# Fitting a helical minibinder to an integrase surface

A protein surface that mixes aromatic rings, charges and exposed backbone poses an awkward problem: a binder must cover the greasy parts without stranding polar groups away from water. The target here, an integrase catalytic domain-containing protein from Gammaproteobacteria, presented that mixture to an 83-residue minibinder.

Target sequence: MRFRFIQQHGQHLSVSFLCQALAVSRSGYYQWRLKRGATSPRRQAQQQRDRAISKAFDDSKSRDGARRIQAELIDRGMCHDIKTISDSMRRQRLTPKAAKKFKVTTDSNHKLPVAPNLLDRDFNADAPNQKWAGDITYLYTSEGWLYLAVMIDLYSRAVIGWSMSSRMTADLACDALQMALYRRSFPEDVIVHSDRGSQYCSGAYRGLTEQHKLQQSMSRRGNCWDNACVESFFHSLKVEAIHDEPLMNREEMRRAVFEYIEVDYNRKRRHSALGYLSPEKYEMKLVA

Starting binder: MSKKLRKELKKQLENLSIEELHEFGSELHQEFVGDSEDMKKLVKILYKVESLLYEGIEVSKKDRKELIKYSIKIFEQIVKKLN

Modelled complex:
């Protein structure tokens, strides 16, 4: 437990400090690390990402932060979310020159991370069930994180599938996709986009997309164009339904998320991008 | 946790970027289950900072200090439980 805590937080705090706080020796910690040194497929993938991020950082002459490195990696055919890149930069101690200036000069001169590529979002879906986007977030509860996976139709921004779990597993993503398929009467040839997270790379998720004749798309070759819609949904959920409420347990959070998605967001929430119609009303205009 | 260690913890947290500080606080929340008053305040500031970062609004010195304050309180409770 103590060594695992040190390993987990060594990216933010010095290992020397953590060892002192937990009354363990640094040599004991590093010996424990060596015993765990067998390389798993997950660790190999992390090492590859870490190398690519370090190279992009060095090529920028130590200037680029996580968002610019994300853009550079997209140009190189690699698409990773900002959190993955930020985590890697922190573990490798890659500190952009601009971030140091920002810390020194105060919080008054910069907007911290710019929303990703919202101006360049591609909304050229002409009808429902042409392009779907999936992503996962976590919600803070009194029992720890509760993960939420959603599937959004990029035509209307409707949340057409969702699932919640205390565990970040392939089932989380699969259950959201299955709900979307059921609700949309199993359309074929839909482009289903996600990041390259392990949940979306799983055999179970790929199998589901293949079984239902979907076109799986992942964030590579500069095609991370639709995460902005899902990120906007997660932000709206948190601000509108959660921030002002007392801290919820997981069951209370499940109920709050259900009501927000099914009663408020899909049916009532107006979007400027939809001409101030709700997702439901925007899709209904096709029938009229 | 000793006064010396608490002072050093605060110094290290003050050197983190706001994104790093938010991630640290979120990880502490995940490791320490409960609905104590300190945890409620940590979660409230975590959500506020997350929203400001998404909107591209600079996090104020007051909010940054509050995130540090409650991260330290929860960190101390975790260390006490592990010791």
């Amino acid at each position: 437990m103590r060594f695992r805590f040190i390993q987990q937080h060594g990216q933010h705090l010095s290992v020397s400090f953590l060892c002192q706080a937990l009354a363990v020796s640094r040599s004991g910690y590093y010996q424990w690390r060596l015993k765990r040194g067998a390389t798993s497929p997950r660790r190999q993938a992390q090492q590859q990402r870490d190398r690519a991020i370090s190279k992009a950082f060095d090529d920028s002459k130590s200037r680029d932060g996580a968002r610019r490195i994300q853009a550079e990696l997209i140009d190189r055919g690699m698409c990773h979310d900002i959190k993955t890149i930020s985590d890697s930069m922190r573990r490798q101690r890659l500190t952009p020159k601009a971030a140091k200036k920002f810390k020194v000069t105060t919080d008054s001169n910069h907007k911290l991370p710019v929303a990703p590529n919202l101006l360049d979002r591609d909304f050229n879906a002409d009808a429902p069930n042409q392009k779907w986007a999936g992503d996962i977030t976590y919600l803070y509860t009194s029992e720890g994180w509760l993960y939420l996976a959603v599937m959004i139709d990029l035509y209307s921004r409707a949340v057409i599938g969702w699932s919640m779990s205390s565990r970040m597993t392939a089932d989380l993503a699969c259950d959201a996709l299955q709900m979307a398929l059921y609700r949309r009467s199993f359309p074929e040839d839909v482009i289903v986009h996600s990041d390259r997270g392990s949940q979306y790379c799983s055999g179970a998720y790929r199998g589901l997309t293949e079984q239902h004749k979907l076109q799986q798309s992942m964030s590579r070759r500069g095609n991370c164009w639709d995460n902005a819609c899902v990120e906007s949904f997660f932000h709206s959920l948190k601000v509108e339904a959660i921030h002002d409420e007392p801290l919820m347990n997981r069951e209370e959070m499940r109920r709050a998320v259900f009501e927000y998605i099914e009663v408020d967001y899909n049916r009532k929430r107006r979007h400027s991008a939809l001409g101030y119609l709700s997702p439901e009303k925007y899709e209904m205009k096709l029938v009229a | 946790m000793s006064k010396k260690l608490r002072k050093e913890l605060k110094k290290q947290l003050e050197n983190l970027s706001i994104e790093e500080l938010h991630e640290f606080g979120s990880e502490l929340h995940q490791e320490f289950v409960g609905d104590s008053e300190d945890m409620k305040k940590l979660v409230k500031i975590l959500y506020k900072v997350e929203s400001l970062l998404y909107e591209g609004i600079e996090v104020s010195k007051k909010d940054r200090k509050e995130l540090i304050k409650y991260s330290i309180k929860i960190f101390e409770q975790i260390v006490k439980k592990l010791n």

All structures and outcomes here were computed from models of the interface, and none was measured. Each variant was made by mutating the incumbent, the best binder so far.

## The central helices and their flanking loops

The first variant combined G to S at position 34 with Y to I at position 47. The glycine had made a backbone hydrogen bond with target S142, while the tyrosine bonded to the backbone of target Y140 and lay against K238, I242 and H243. Together, the mutations impaired predicted binding. No reliable binding geometry emerged, though isoleucine plainly lacks tyrosine's reach and hydroxyl.

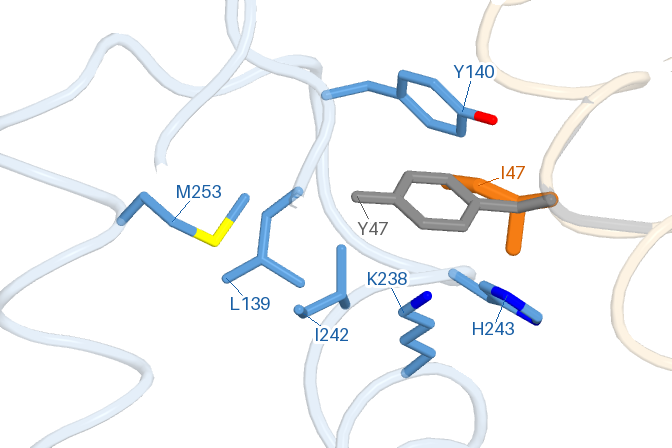
Y to I at position 47, overlaid near target Y140, K238 and I242, with the old side chain gray, the new orange and target residues blue. These views use one predicted model apiece and draw its polar contacts as dashes; a bond that most other predictions lack is treated as absent in the text.

Next came L to V at position 16, which had rested on target H12, and M to E at position 39, which had grazed target L247. Predicted binding strength shrank sharply. The binder's placement was uncertain, so contacts could not explain the loss.

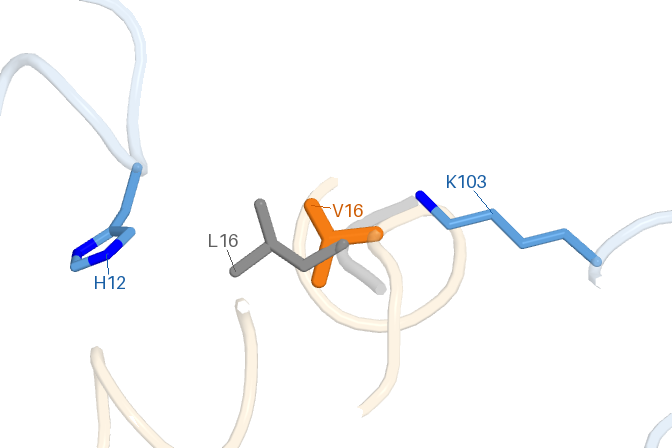
L to V at position 16, overlaid near target H12 and K103.

V to N at position 33 and K to W at position 40 replaced side chains that touched target E143 and L247, respectively. I'd call the pair a predicted loser. Tryptophan may have been too bulky, but there was no dependable model to check.

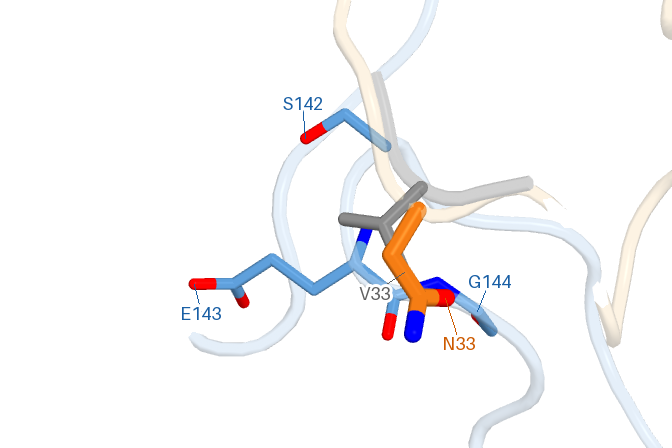
V to N at position 33, overlaid near target S142, E143 and G144.

## Around target W145 and the target's N-terminal region

Another variant carried Q to I at position 30, E to R at position 55 and F to L at position 75. The glutamine had hydrogen-bonded to the backbone of target W145 and the glutamate to target H235, while the phenylalanine sat among target F5, L13 and F17. This binder was predicted to underperform the incumbent. Its docking was unresolved, and any of the mutations could have been responsible.

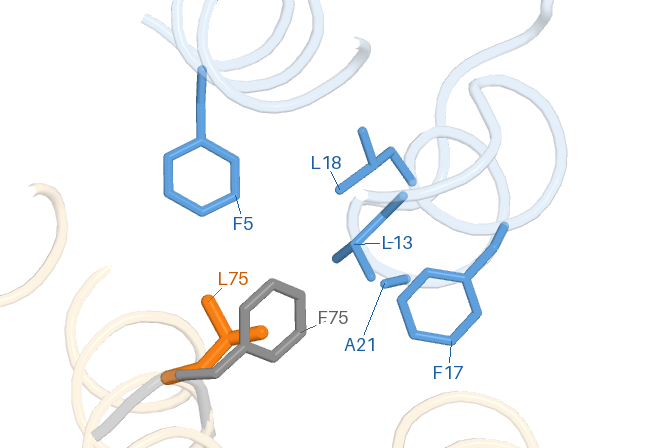
F to L at position 75, overlaid near target F5, L13 and F17.

Q to V at position 30 was then tried with E to I at position 8, beside target F17, and E to Q at position 31, a hydrogen-bond partner of target Q8 and H9. Scoring placed its predicted binding below the incumbent's. No clear arrangement emerged, but valine, like isoleucine, could not supply the side-chain bond to target W145.

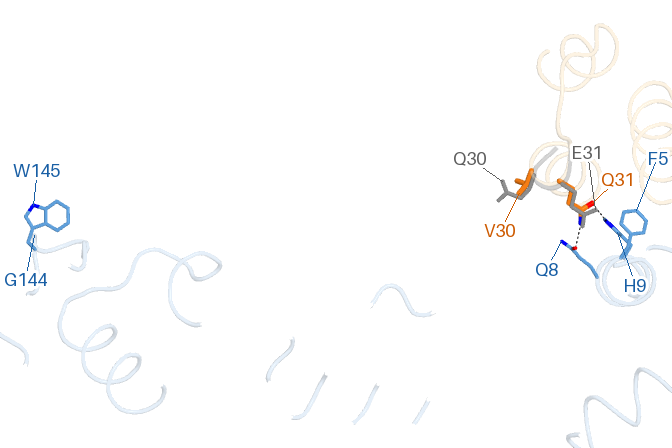
E to Q at position 31 and Q to V at position 30, with target Q8, H9 and W145.

L to F at position 16, E to F at position 27 and L to V at position 53 altered, respectively, a contact with target H12, a hydrogen bond to H9 and a glancing touch on L112. The modelled hold loosened greatly, leaving no trustworthy geometry. Both variants that replaced binder L16 fared very badly, suggesting that leucine's shape mattered, although neither isolated it.

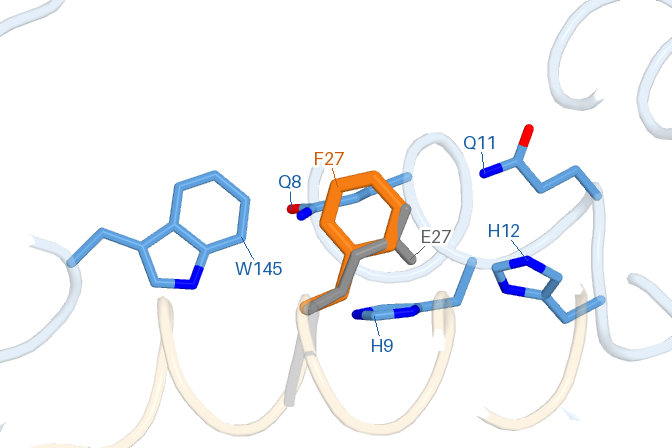
E to F at position 27, overlaid near target H9, H12 and W145.

Q to Y at position 30 revisited target W145, alongside G to L at position 56, which had brushed target K111 and L112, and K to R at position 61, which had no regular partner. These mutations impaired predicted binding and left the placement unclear. Every replacement of binder Q30 had now accompanied a loss, consistent with a useful hydrogen bond, though other mutations were always present.

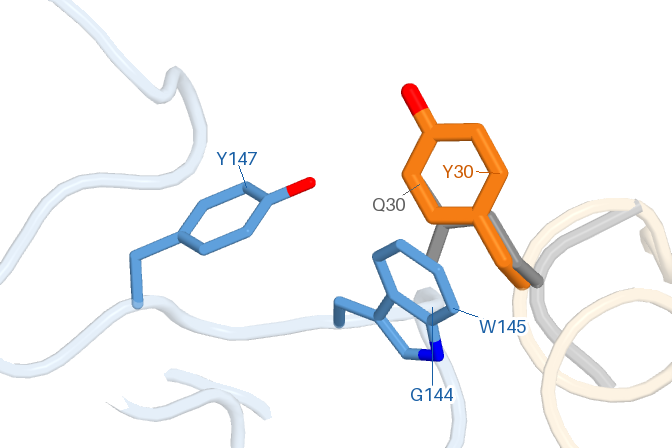
Q to Y at position 30, overlaid near target G144, W145 and Y147.

I to F at position 18, E to P at position 23 and L to G at position 53 followed. Only the glutamate had substantial contacts, including salt bridges to target K83 and R90. Computed binding strength shrank. The complex was poorly defined, perhaps because proline and glycine both tend to destabilize helices.

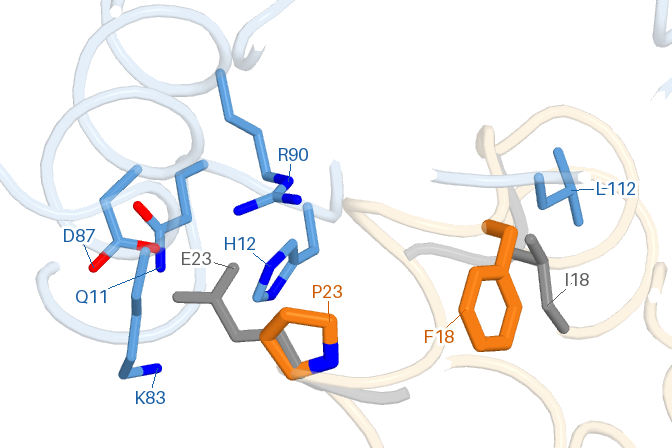
E to P at position 23 and I to F at position 18, overlaid near target H12, K83 and R90.

The starting binder, still the incumbent, next received F to L at position 24 and V to L at position 79. The phenylalanine had leaned on target H9, H12 and L13, and the valine on target L22. I'd call this a predicted winner, and both mutations were carried forward.

Binder L24 kept target H12 and L13 but released H9, while binder L79 still met target L22. Binder E31 also lost its hydrogen bonds to target Q8 and H9. These losses do not explain the gain, though leucine's good fit in helices may have contributed.

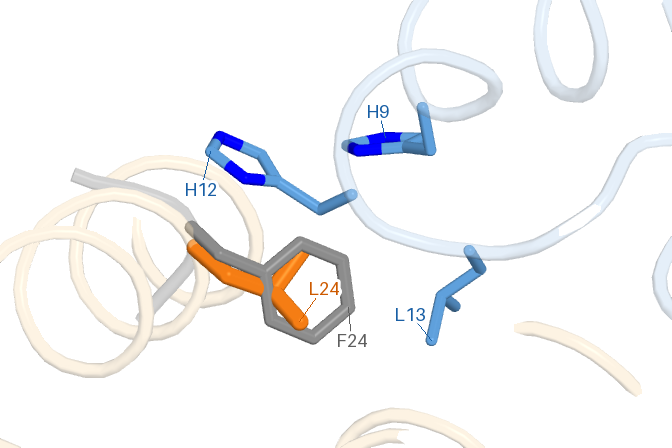
F to L at position 24, with target H9, H12 and L13.

## The surface around target Y140, E143 and H235

The next variant combined F to L at position 32, V to K at position 33 and Y to F at position 54. Position 32 had no consistent target contact, the valine touched target E143, and the tyrosine lay against target E231 and H235. This binder was predicted to outbind the incumbent by a wide margin, and replaced it.

Binder K33 reached target G144 as well as E143. A positive charge plausibly suited that acidic loop, although no salt bridge was seen. Binder F54 kept the tyrosine's partners, suggesting that the hydroxyl was dispensable, and L32 stayed off the interface. The credit could not be assigned to any one mutation.

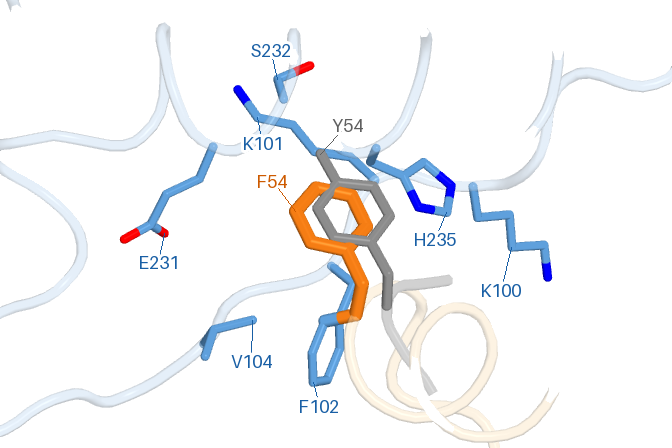
Y to F at position 54, with target E231, S232 and H235.

S to A at position 26 came with L to F at position 67. In the incumbent, the serine hydrogen-bonded to target Y138 and W145 and touched Y140, while the leucine had no stable partner on the target. Scoring put the variant's predicted binding above the incumbent's, and both mutations stayed.

Binder A26 nestled against target Y140 and W145, bonding to W145 through its backbone. A small, helix-friendly methyl group may have suited those rings better than a hydroxyl. Binder F67 gained no lasting contact but could have acted through the fold.

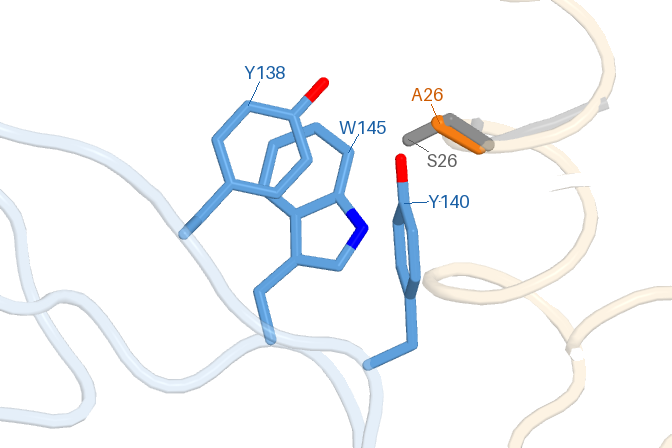
S to A at position 26, overlaid near target Y138, Y140 and W145.

## From the binder's outer edge to its central helices

Q to E at position 12 and E to Q at position 20 changed residues that had by now lost their steady target contacts. The predicted hold was essentially unchanged, so the incumbent stayed. Binder E12 bonded to target S14 and touched F17, while binder Q20 skimmed target H12. These peripheral contacts apparently added little.

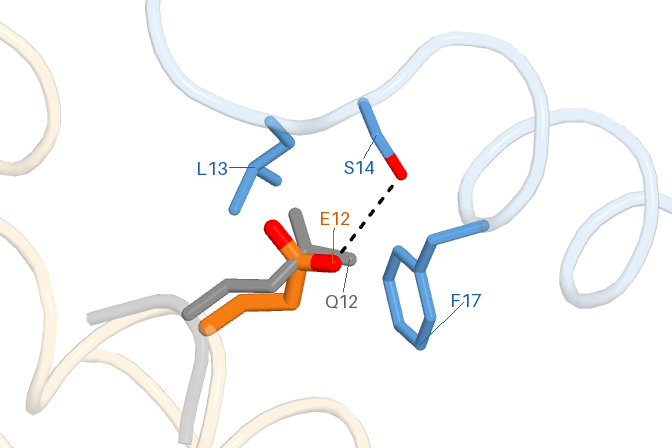
Q to E at position 12, with target L13, S14 and F17.

L to F at position 24 was combined with E to Q at position 27 and H to F at position 29. The leucine no longer engaged the target, and the glutamate only grazed target W145. The histidine lay against target Y140 and G144 and bonded to the backbone of T141. Together, the mutations impaired predicted binding.

Binder F24 regained target H9, H12 and L13, and binder Q27 brushed the same region. Binder F29 touched target Y140, T141, G144 and W145 without the hydrogen bond, while binder A26 lost its contacts. The added packing probably could not repay those central losses.

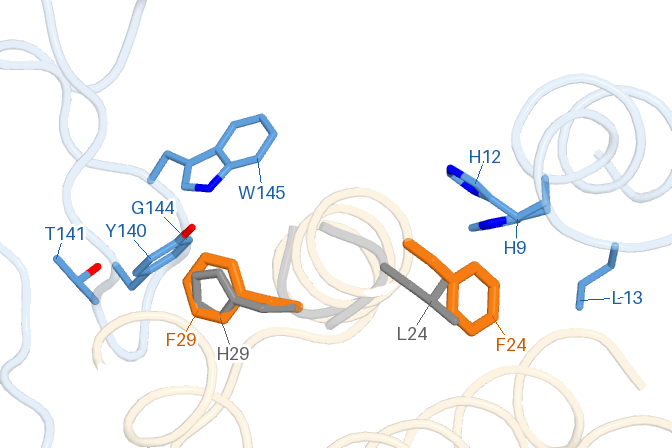
H to F at position 29 and L to F at position 24, with target H12, Y140, T141 and W145.

E to Q at position 8 and E to R at position 23 replaced glutamates that now lacked regular target partners. Predicted binding strength persisted at about the same level, and neither mutation was kept. The binder shifted, settling its E27 against target W145, but neither new side chain engaged, which may explain why even a charge reversal was tolerated.

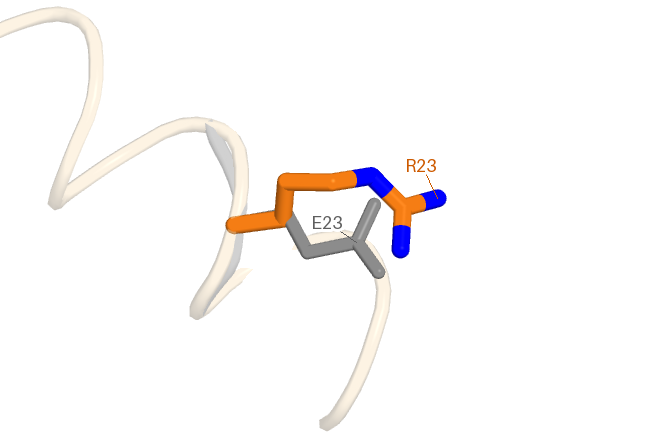
E to R at position 23, overlaid, with no target residue close enough to draw.

L to I at position 24 altered the disengaged leucine, while K to E at position 33 reversed the charge beside target E143 and G144. I'd call this a heavy loser for predicted binding. Binder E33 kept target E143 but lost G144. Elsewhere, binder I24 and E23 touched target H12, and binder E31 bonded to target H9 again. Repulsion between binder E33 and target E143 was a likely cause, though isoleucine may have shared the blame.

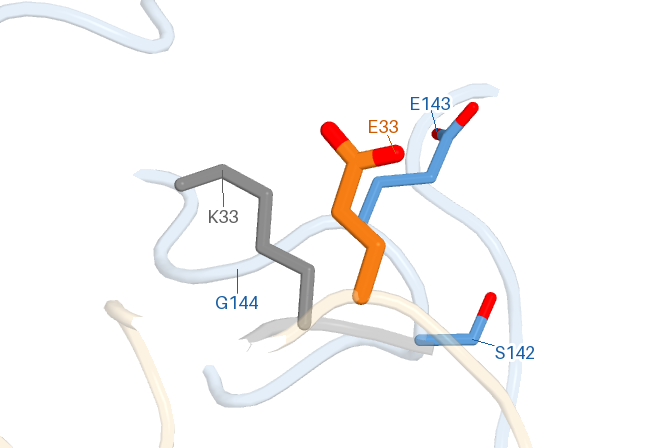
K to E at position 33, with target S142, E143 and G144.

H to L at position 22 was paired with E to Q at position 50. The histidine had only skimmed target Y140, whereas the glutamate hydrogen-bonded to it and formed a salt bridge with target K238. This binder was predicted to underperform the incumbent badly. It could not be placed reliably, but losing the charge that paired with target K238 seemed the likelier cause.

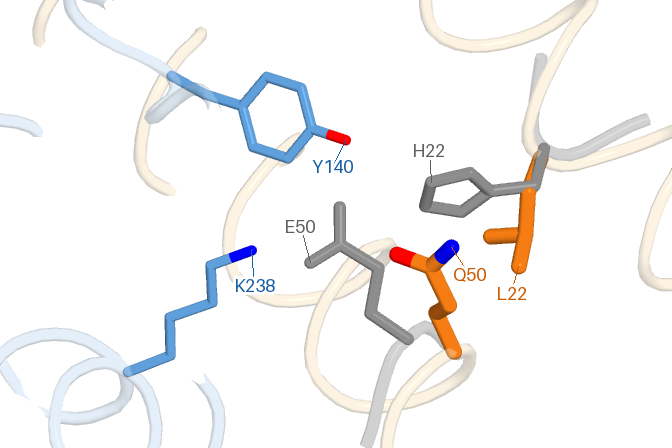
E to Q at position 50 and H to L at position 22, overlaid near target Y140 and K238.

## The whole interface

The best design carried the new residues L24, A26, L32, K33, F54, F67 and L79, and its predicted binding was far better than the starting binder's.

Final binder: MSKKLRKELKKQLENLSIEELHELGAELHQELKGDSEDMKKLVKILYKVESLLFEGIEVSKKDRKEFIKYSIKIFEQILKKLN

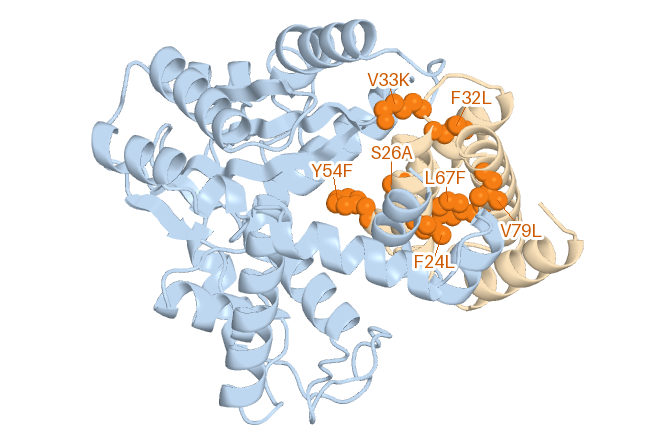
The final complex, with the target pale blue, the binder pale orange and side chains that differ from the start as orange spheres.

The confidently modelled interface centered on target Y140 through W145 and the nearby surface from E231 to L247. The early contacts with the target's N-terminal region had dropped away, and variants that restored some did no better.

Because mutations always came in groups, preferences at single positions remain inferences. Along the binder's second helix and the following loop, the predictions favor a small A26 against the target's rings, H29, Q30 and G34 for hydrogen bonds to its backbone, and a positive K33 beside target E143. On the third helix, they favor nonpolar packing from V43, L46 and the stem of K40, a hydrogen-bonding ring at Y47, an acidic E50 opposite target K238, and an aromatic F54 and polar E55 against target H235. They argue against a negative charge at position 33, neutralizing position 50, giving up the hydrogen-bonding side chains at 29, 30 and 47, and placing proline or glycine within the helices.